# Shaping a Nanobody Against a Glaciecola Orphan Protein

The target is an orphan protein from Glaciecola, or possibly one domain of it: MARKTALQTLLETHPNLVHSELCKVTSHVQREEDGWFVNTLLIVKSDVPFIFKRRKKYKNLESSVVNLTYYPEVKEIAGMEFETMKVVRIKVS

The starting nanobody, numbered sequentially along its chain, is: DVQLQESGGGLVQAGGSLRLSCAASGSIDSFALTGWWRQAPGKEREFVARIFRGGTERLADSVKGRFTISIDSAENTLALQMNRLKPEDTAVYYCFASSIRRYWGQGTQVTVSS

Folding the sequences together gives this model.
Amino acid sequence: MARKTALQTLLETHPNLVHSELCKVTSHVQREEDGWFVNTLLIVKSDVPFIFKRRKKYKNLESSVVNLTYYPEVKEIAGMEFETMKVVRIKVS
Amino acid sequence: DVQLQESGGGLVQAGGSLRLSCAASGSIDSFALTGWWRQAPGKEREFVARIFRGGTERLADSVKGRFTISIDSAENTLALQMNRLKPEDTAVYYCFASSIRRYWGQGTQVTVSS
């Protein structure tokens, strides 16, 4: 019997979360907003951005391969709605 | 590999209704979002509706109040209920499902006669 990982437990308790592995980052833009660093990732073969915030600068992930746990979110910019993915867990592979 | 198959298209008079269904080869609940786009002859593919994992929905302004999107987890299908159809709703309707990669169905023709 295989032991459950922390990730498996997280996904079982939060069914709205999606987990994807081996996602290649093509672009990483980091902006400072109101005391937070907002990170926007573009992923190979994806047509929506992946976004997370940190209190400190995050290392540049461009060309890195990452594992992502996320959920979809809508952001409004200039009166238009954009589909994004909110990243709740990221780990460099 | 995900396969999506639409059904429920056809010919209907203006003011009528149709219900489209999309069956997925994998669990439809496993995707971050699912939805519908359409393409009329000579036009670019346009957004119709989507539903997020967790239930939040968005419909294009041109179909709000007339179309409803839903997921039936027990049947493993995504549905689009189309009411008060207009000739301008005539198009091929495509189901999509997405997480990192977006998958598309083959399309189903909806034709609304005046």

All structures and binding outcomes here come from prediction, not from measurement.

## CDR1, CDR2 and the CDR3 isoleucine

Relative to the starting nanobody, the first incumbent, R53->Y in CDR2 is predicted to disfavor complex formation. R53 hydrogen-bonds to the backbone of target P15 and lies against target N16 and V18. The tyrosine variant cannot be placed reliably, perhaps because a rigid ring cannot follow the path of a flexible side chain.

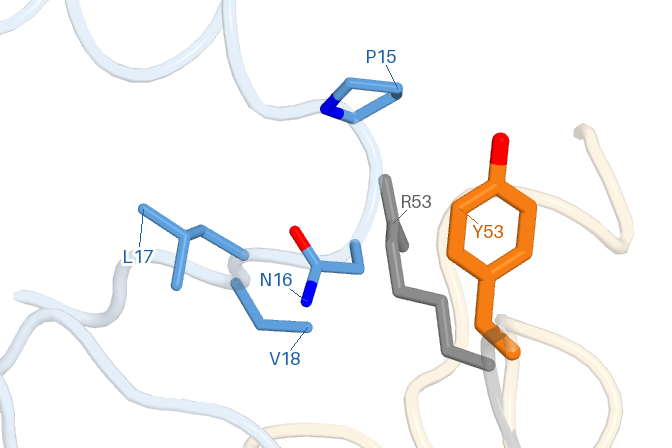
R53->Y is overlaid on the incumbent's pose near target P15, N16, L17 and V18, with the old side chain gray, the new one orange and target residues blue. Dashes in these pictures mark polar contacts in a single prediction; the text follows the consensus of the predictions, so the two can differ.

Following A32->V and L33->I in CDR1 and E57->T in CDR2, the nanobody is expected to bind more weakly. A32 rests against target P72 and M85, L33 grazes target E83 and M85, and E57 makes no lasting contact. No dependable complex emerges, and this design cannot separate the three effects.

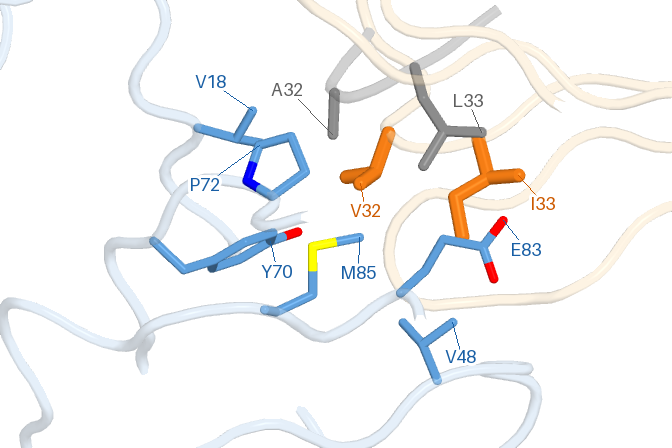
A32->V and L33->I appear with target P72, E83 and M85.

Under L33->P and F52->M, predicted binding is worse. F52, in CDR2, covers target P72, E73 and V74. The variant's position is uncertain, but methionine gives up a flat packing face, while proline removes a backbone amide hydrogen and may distort CDR1.

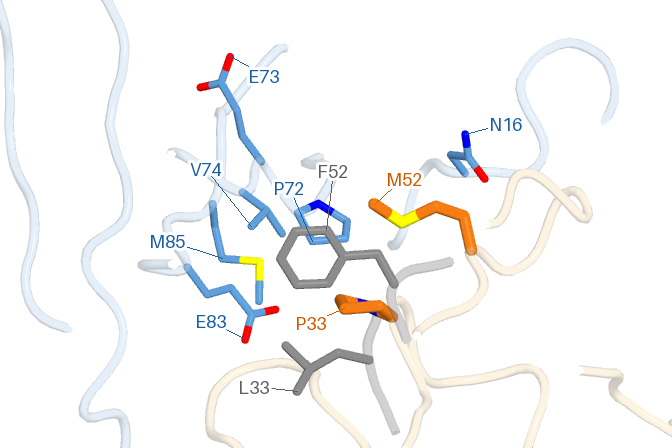
F52->M and L33->P appear with target P72, E73, V74 and M85.

The design carrying A32->F and I100->L has computed binding weaker than the incumbent's. I100, in CDR3, nestles among target S20, C23, I43, F50 and Y70, and its backbone hydrogen-bonds to target S46. The new contacts are unresolved. Leucine's different branching may fit this largely hydrophobic pocket poorly, or phenylalanine may crowd the alanine's site.

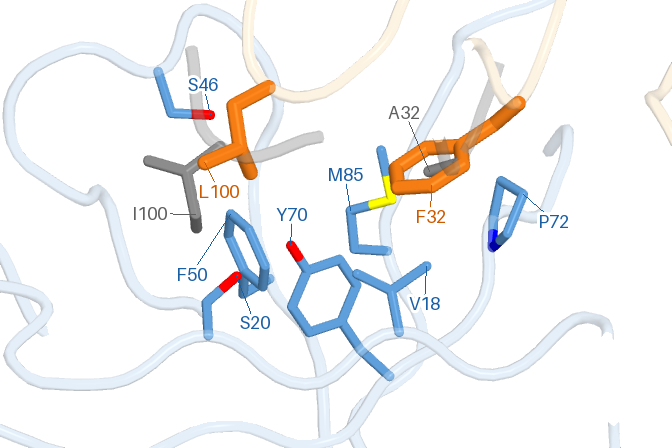
I100->L and A32->F appear with target S20, F50, Y70, P72 and M85.

Relative to the incumbent, A32->T with R53->N is predicted to disfavor complex formation. Threonine brings bulk and a hydroxyl toward nonpolar target P72 and M85, and asparagine may be too short to reach the target backbone as R53 does. Without a trustworthy model, both explanations remain tentative.

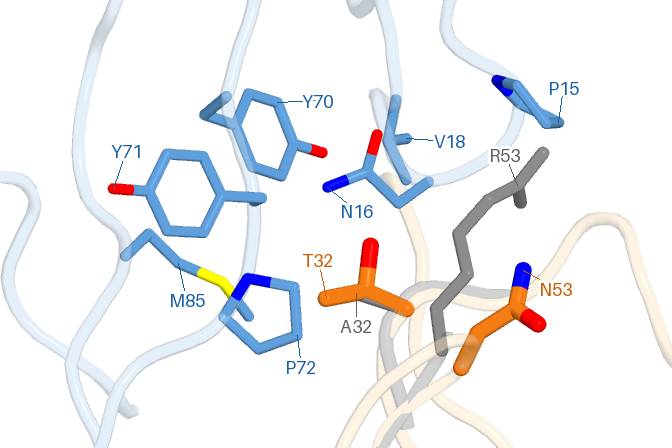
A32->T and R53->N are overlaid on the incumbent's pose near target P15, N16, P72 and M85.

Following F52->Y, S99->T and I100->H, the nanobody is expected to bind more weakly. S99, in CDR3, only brushes target V18, Y70 and M85, whereas F52 and I100 make substantial nonpolar contacts. Adding polarity at those two positions is a plausible cost, although the variant finds no convincing orientation.

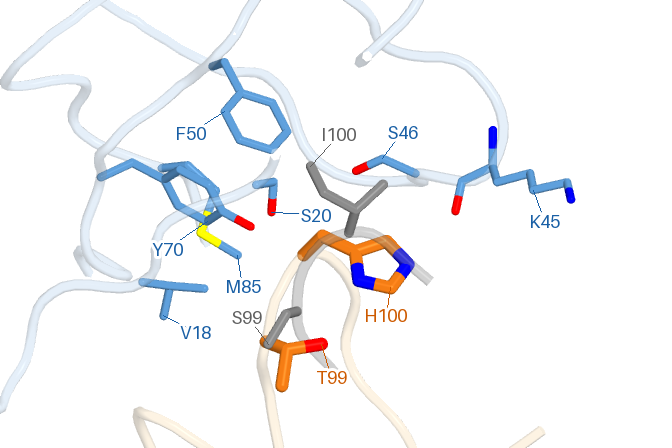
I100->H and S99->T appear with target V18, S20, F50 and Y70.

## The patch around target P72 and M85

Under A32->I alone, predicted binding is worse. Alanine's fit against target P72 and M85 gives way to an ill-defined complex. Isoleucine is chemically suited to such nonpolar neighbors, so size is the likely difficulty: there may be room for little more than a methyl group.

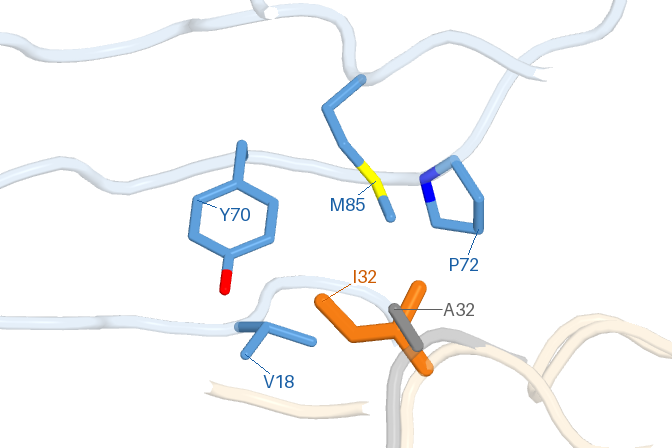
A32->I is overlaid on the incumbent's pose near target V18, Y70, P72 and M85.

The design combining A32->I and F52->L has computed binding weaker than the incumbent's. Leucine removes the ring that covers target P72 through V74, and no reliable arrangement results. Because A32->I is unfavorable by itself, little can be concluded about leucine.

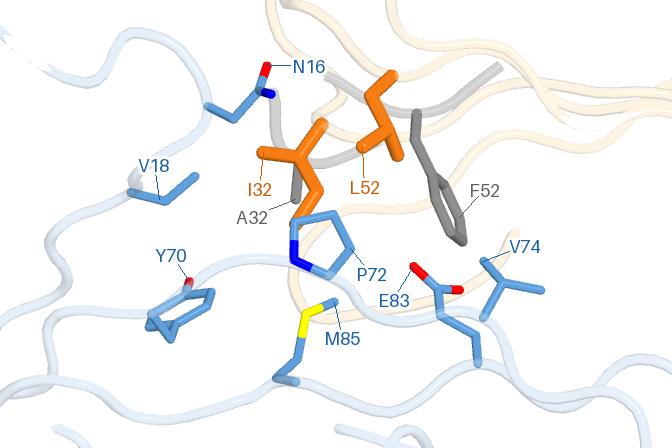
A32->I and F52->L appear with target P72, V74, E83 and M85.

Relative to the incumbent, A32->V is predicted to disfavor complex formation. Just two extra carbons beside target P72 and M85 leave the nanobody without a settled placement. This supports a tight size limit and could explain the earlier design that combines A32->V with L33->I and E57->T.

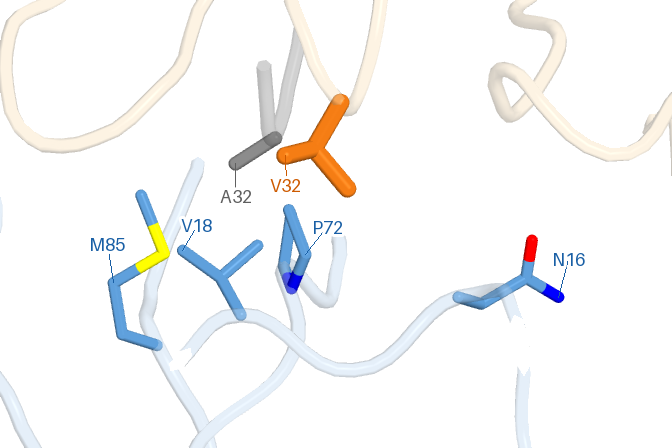
A32->V appears with target N16, V18, P72 and M85.

## The target loops at N16 and K45

Following R53->K and R101->H, the nanobody is expected to bind more strongly, and this design replaces the starting sequence as incumbent. K53 stays against target N16 but hydrogen-bonds to the backbone of target L17 instead of P15. In CDR3, R101 sits near the like charge of target K45, whereas H101 leans on that lysine and hydrogen-bonds to its backbone. Either mutation could account for the gain.

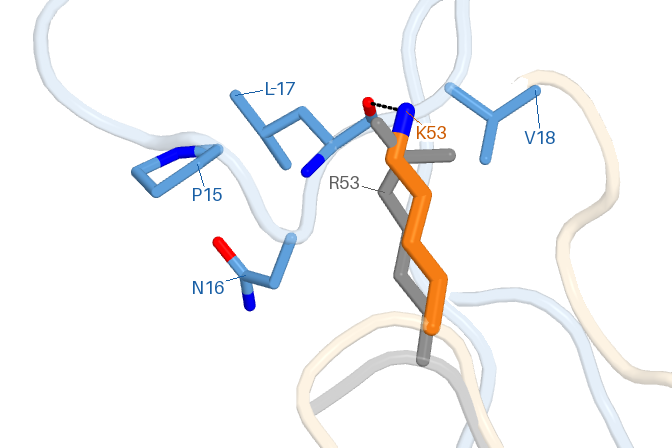
R53->K appears with target P15, N16, L17 and V18.

Under the reversion H101->R, predicted binding is better. Arginine keeps the packing against target K45, although it loses the hydrogen bond and brings two positive charges together again, so the contacts do not readily explain the result. This new incumbent differs from the start only by R53->K, which isolates lysine as beneficial, perhaps because its length suits the backbone of target L17.

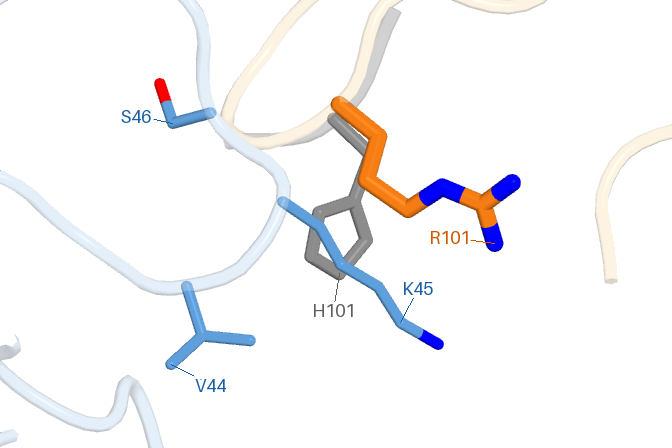
H101->R appears with target V44, K45 and S46.

## The CDR3 pocket and the CDR1 contacts

The design carrying I100->K and R101->V has computed binding far weaker than the incumbent's. K100 still touches target S20 and C23, hydrogen-bonds to the backbone of target E21, and uses its own backbone to bond with target S46 and Y70. However, packing against target I43, F50 and Y70 disappears. V101 remains against target K45, and binder R102 gains packing with target D47. The added contacts apparently cannot repay the loss of hydrophobic filling, though valine may share the blame.

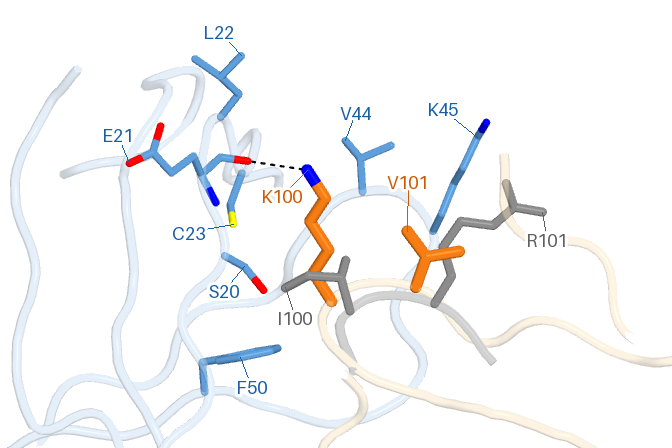
I100->K and R101->V appear with target S20, E21, C23, K45 and F50.

Relative to the incumbent, L33->F, K53->Y and I100->D are predicted to disfavor complex formation strongly. No credible complex is obtained. Aspartate would put a short, charged group in the pocket I100 fills, tyrosine removes the amine that can bond to target L17, and phenylalanine adds bulk near target E83 and M85. Any of these may contribute.

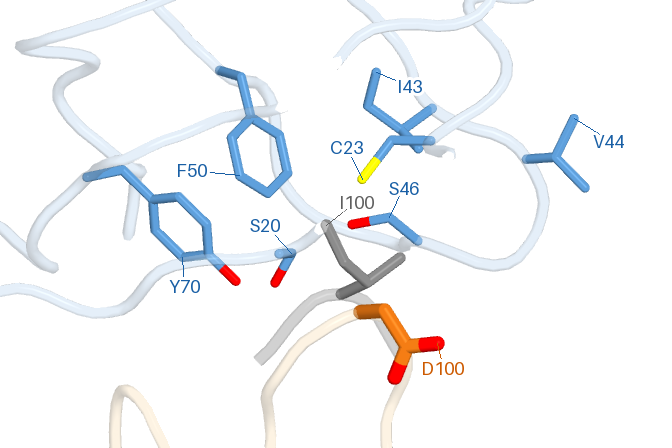
I100->D is overlaid on the incumbent's pose near target S20, C23, I43, F50 and Y70.

Following S30->R and L33->I, both in CDR1, the nanobody is expected to bind far more strongly, and both mutations enter the incumbent. R30, like the serine before it, only skims target V18. I33, however, fits against target P72 and M85, where leucine merely grazes E83 and M85. Branching closer to the backbone may bring its nonpolar surface onto this patch. The contacts point to I33, but no design tests either mutation alone.

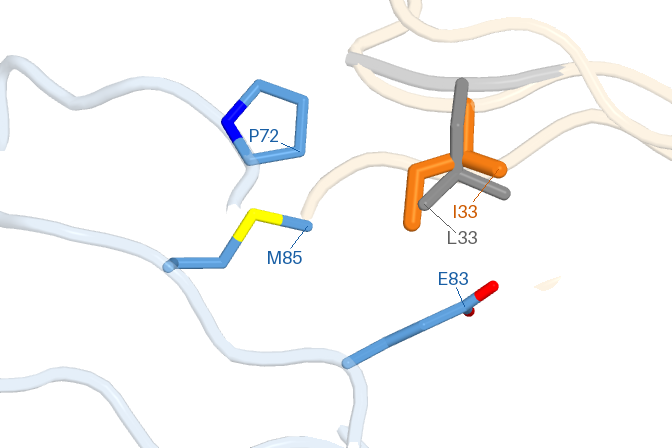
L33->I appears with target P72, E83 and M85.

Under A32->V and K53->R, predicted binding is far worse. The incumbent's contacts from A32 to target P72 and M85, and from K53 to target N16 and L17, have no reliable counterparts in the variant. The result agrees with earlier comparisons, which favor alanine over valine and lysine over arginine at these positions.

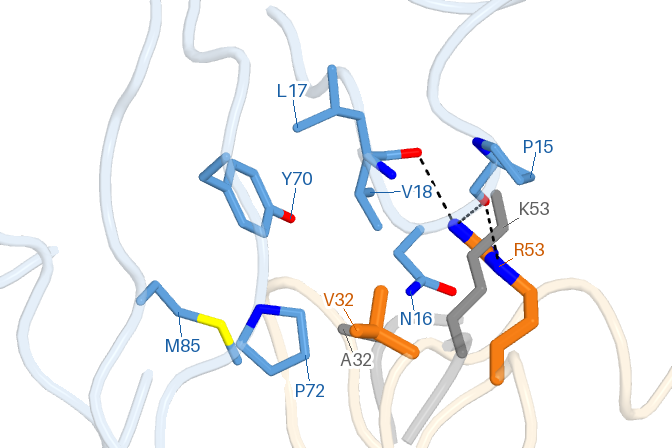
K53->R and A32->V appear with target N16, L17, P72 and M85.

## Around target D47, E81 and E83

The design carrying R102->Y in CDR3 has computed binding far weaker than the incumbent's. R102 forms salt bridges with target D47 and E83 in the starting complex but touches them only lightly in the incumbent. Even so, the tyrosine variant has no well-defined placement. A positive charge between two acidic residues may matter more than those light contacts suggest.

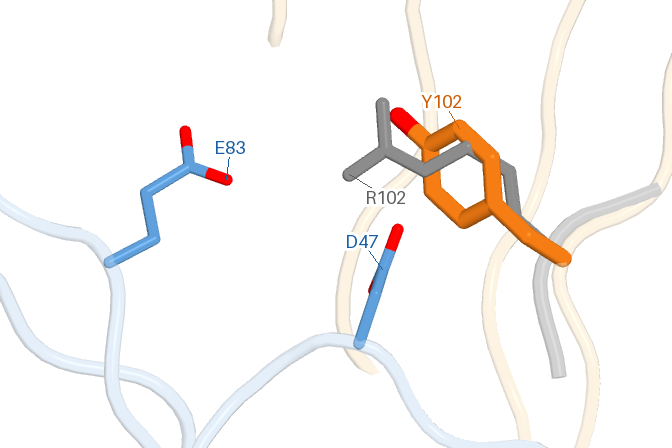
R102->Y is overlaid on the incumbent's pose near target D47 and E83.

Relative to the incumbent, A32->L with R58->K is predicted to disfavor complex formation strongly. R58, in CDR2, forms a salt bridge with target E81, which lysine could in principle preserve. The model is too uncertain to check this, but leucine is the likelier cause, since every design that enlarges A32 fares worse.

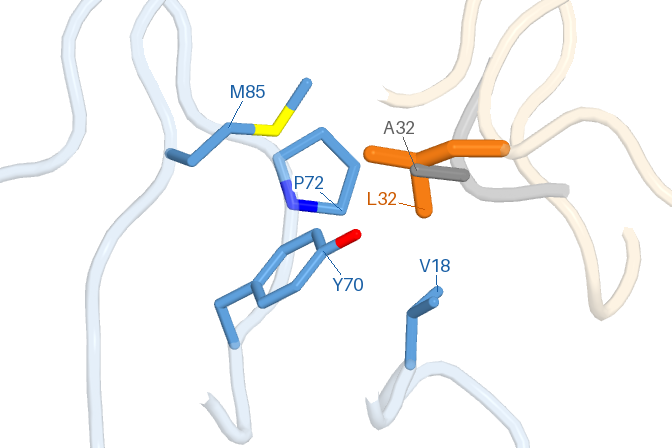
A32->L appears with target V18, Y70, P72 and M85.

Following D29->S in CDR1 and G54->S and R58->H in CDR2, the nanobody is expected to bind more strongly, and all three mutations are kept. Position 29 has no steady target contact before or after. S54 settles against target N16, which glycine scarcely reaches, and H58 exchanges the salt bridge to target E81 for packing against target V74. Elsewhere, binder I33, R50 and I100 gain packing with target E83, V74 and Y70, respectively, while binder F52 loses it with target E83. The benefit may reflect a small resettling of the whole interface and cannot be assigned to one mutation.

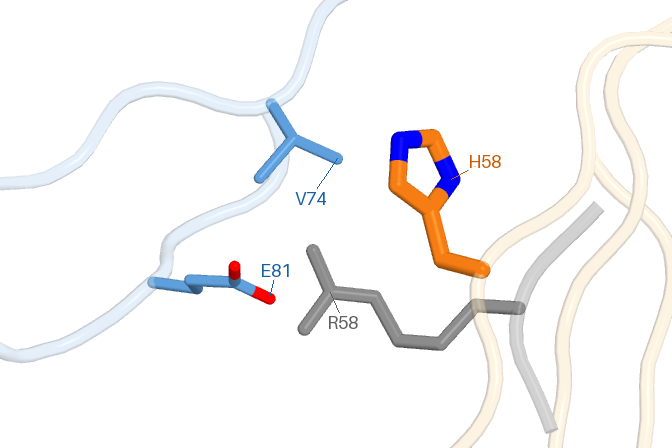
R58->H appears with target V74 and E81.

## The whole interface

This last design is the best overall. It carries D29->S, S30->R, L33->I, R53->K, G54->S and R58->H, with a confidently modelled interface and predicted binding far better than the starting nanobody's.

Its sequence is: DVQLQESGGGLVQAGGSLRLSCAASGSISRFAITGWWRQAPGKEREFVARIFKSGTEHLADSVKGRFTISIDSAENTLALQMNRLKPEDTAVYYCFASSIRRYWGQGTQVTVSS

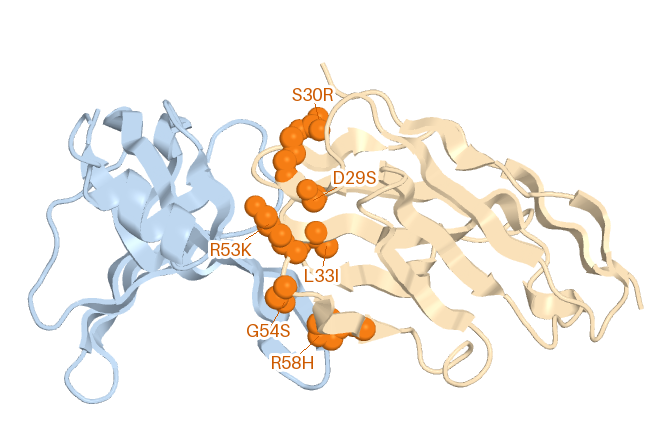
The final complex shows the target in pale blue and the binder in pale orange, with side chains that differ from the start as orange spheres.

The predictions favor a binder that fits two largely nonpolar sites closely. I100 fills the pocket lined by target S20, C23, I43, F50 and Y70. A small A32, a branched I33 and an aromatic F52 cover the surface around target P72, V74 and M85.

Around these sites, the favored design sets positive charges against acids, with R50 at target E83 and R102 between target D47 and E83. K53 reaches the backbone of target L17, while a small S54 and the ring of H58 meet target N16 and V74. At binder position 101, arginine is preferred to histidine despite nearby target K45.

The clearest changes to avoid are enlarging A32 and replacing R102 or residue 53 with tyrosine. Every design that replaces I100 or F52 also has weaker predicted binding, far weaker when position 100 is charged. Those designs all carry other mutations, but the predictions favor keeping both residues.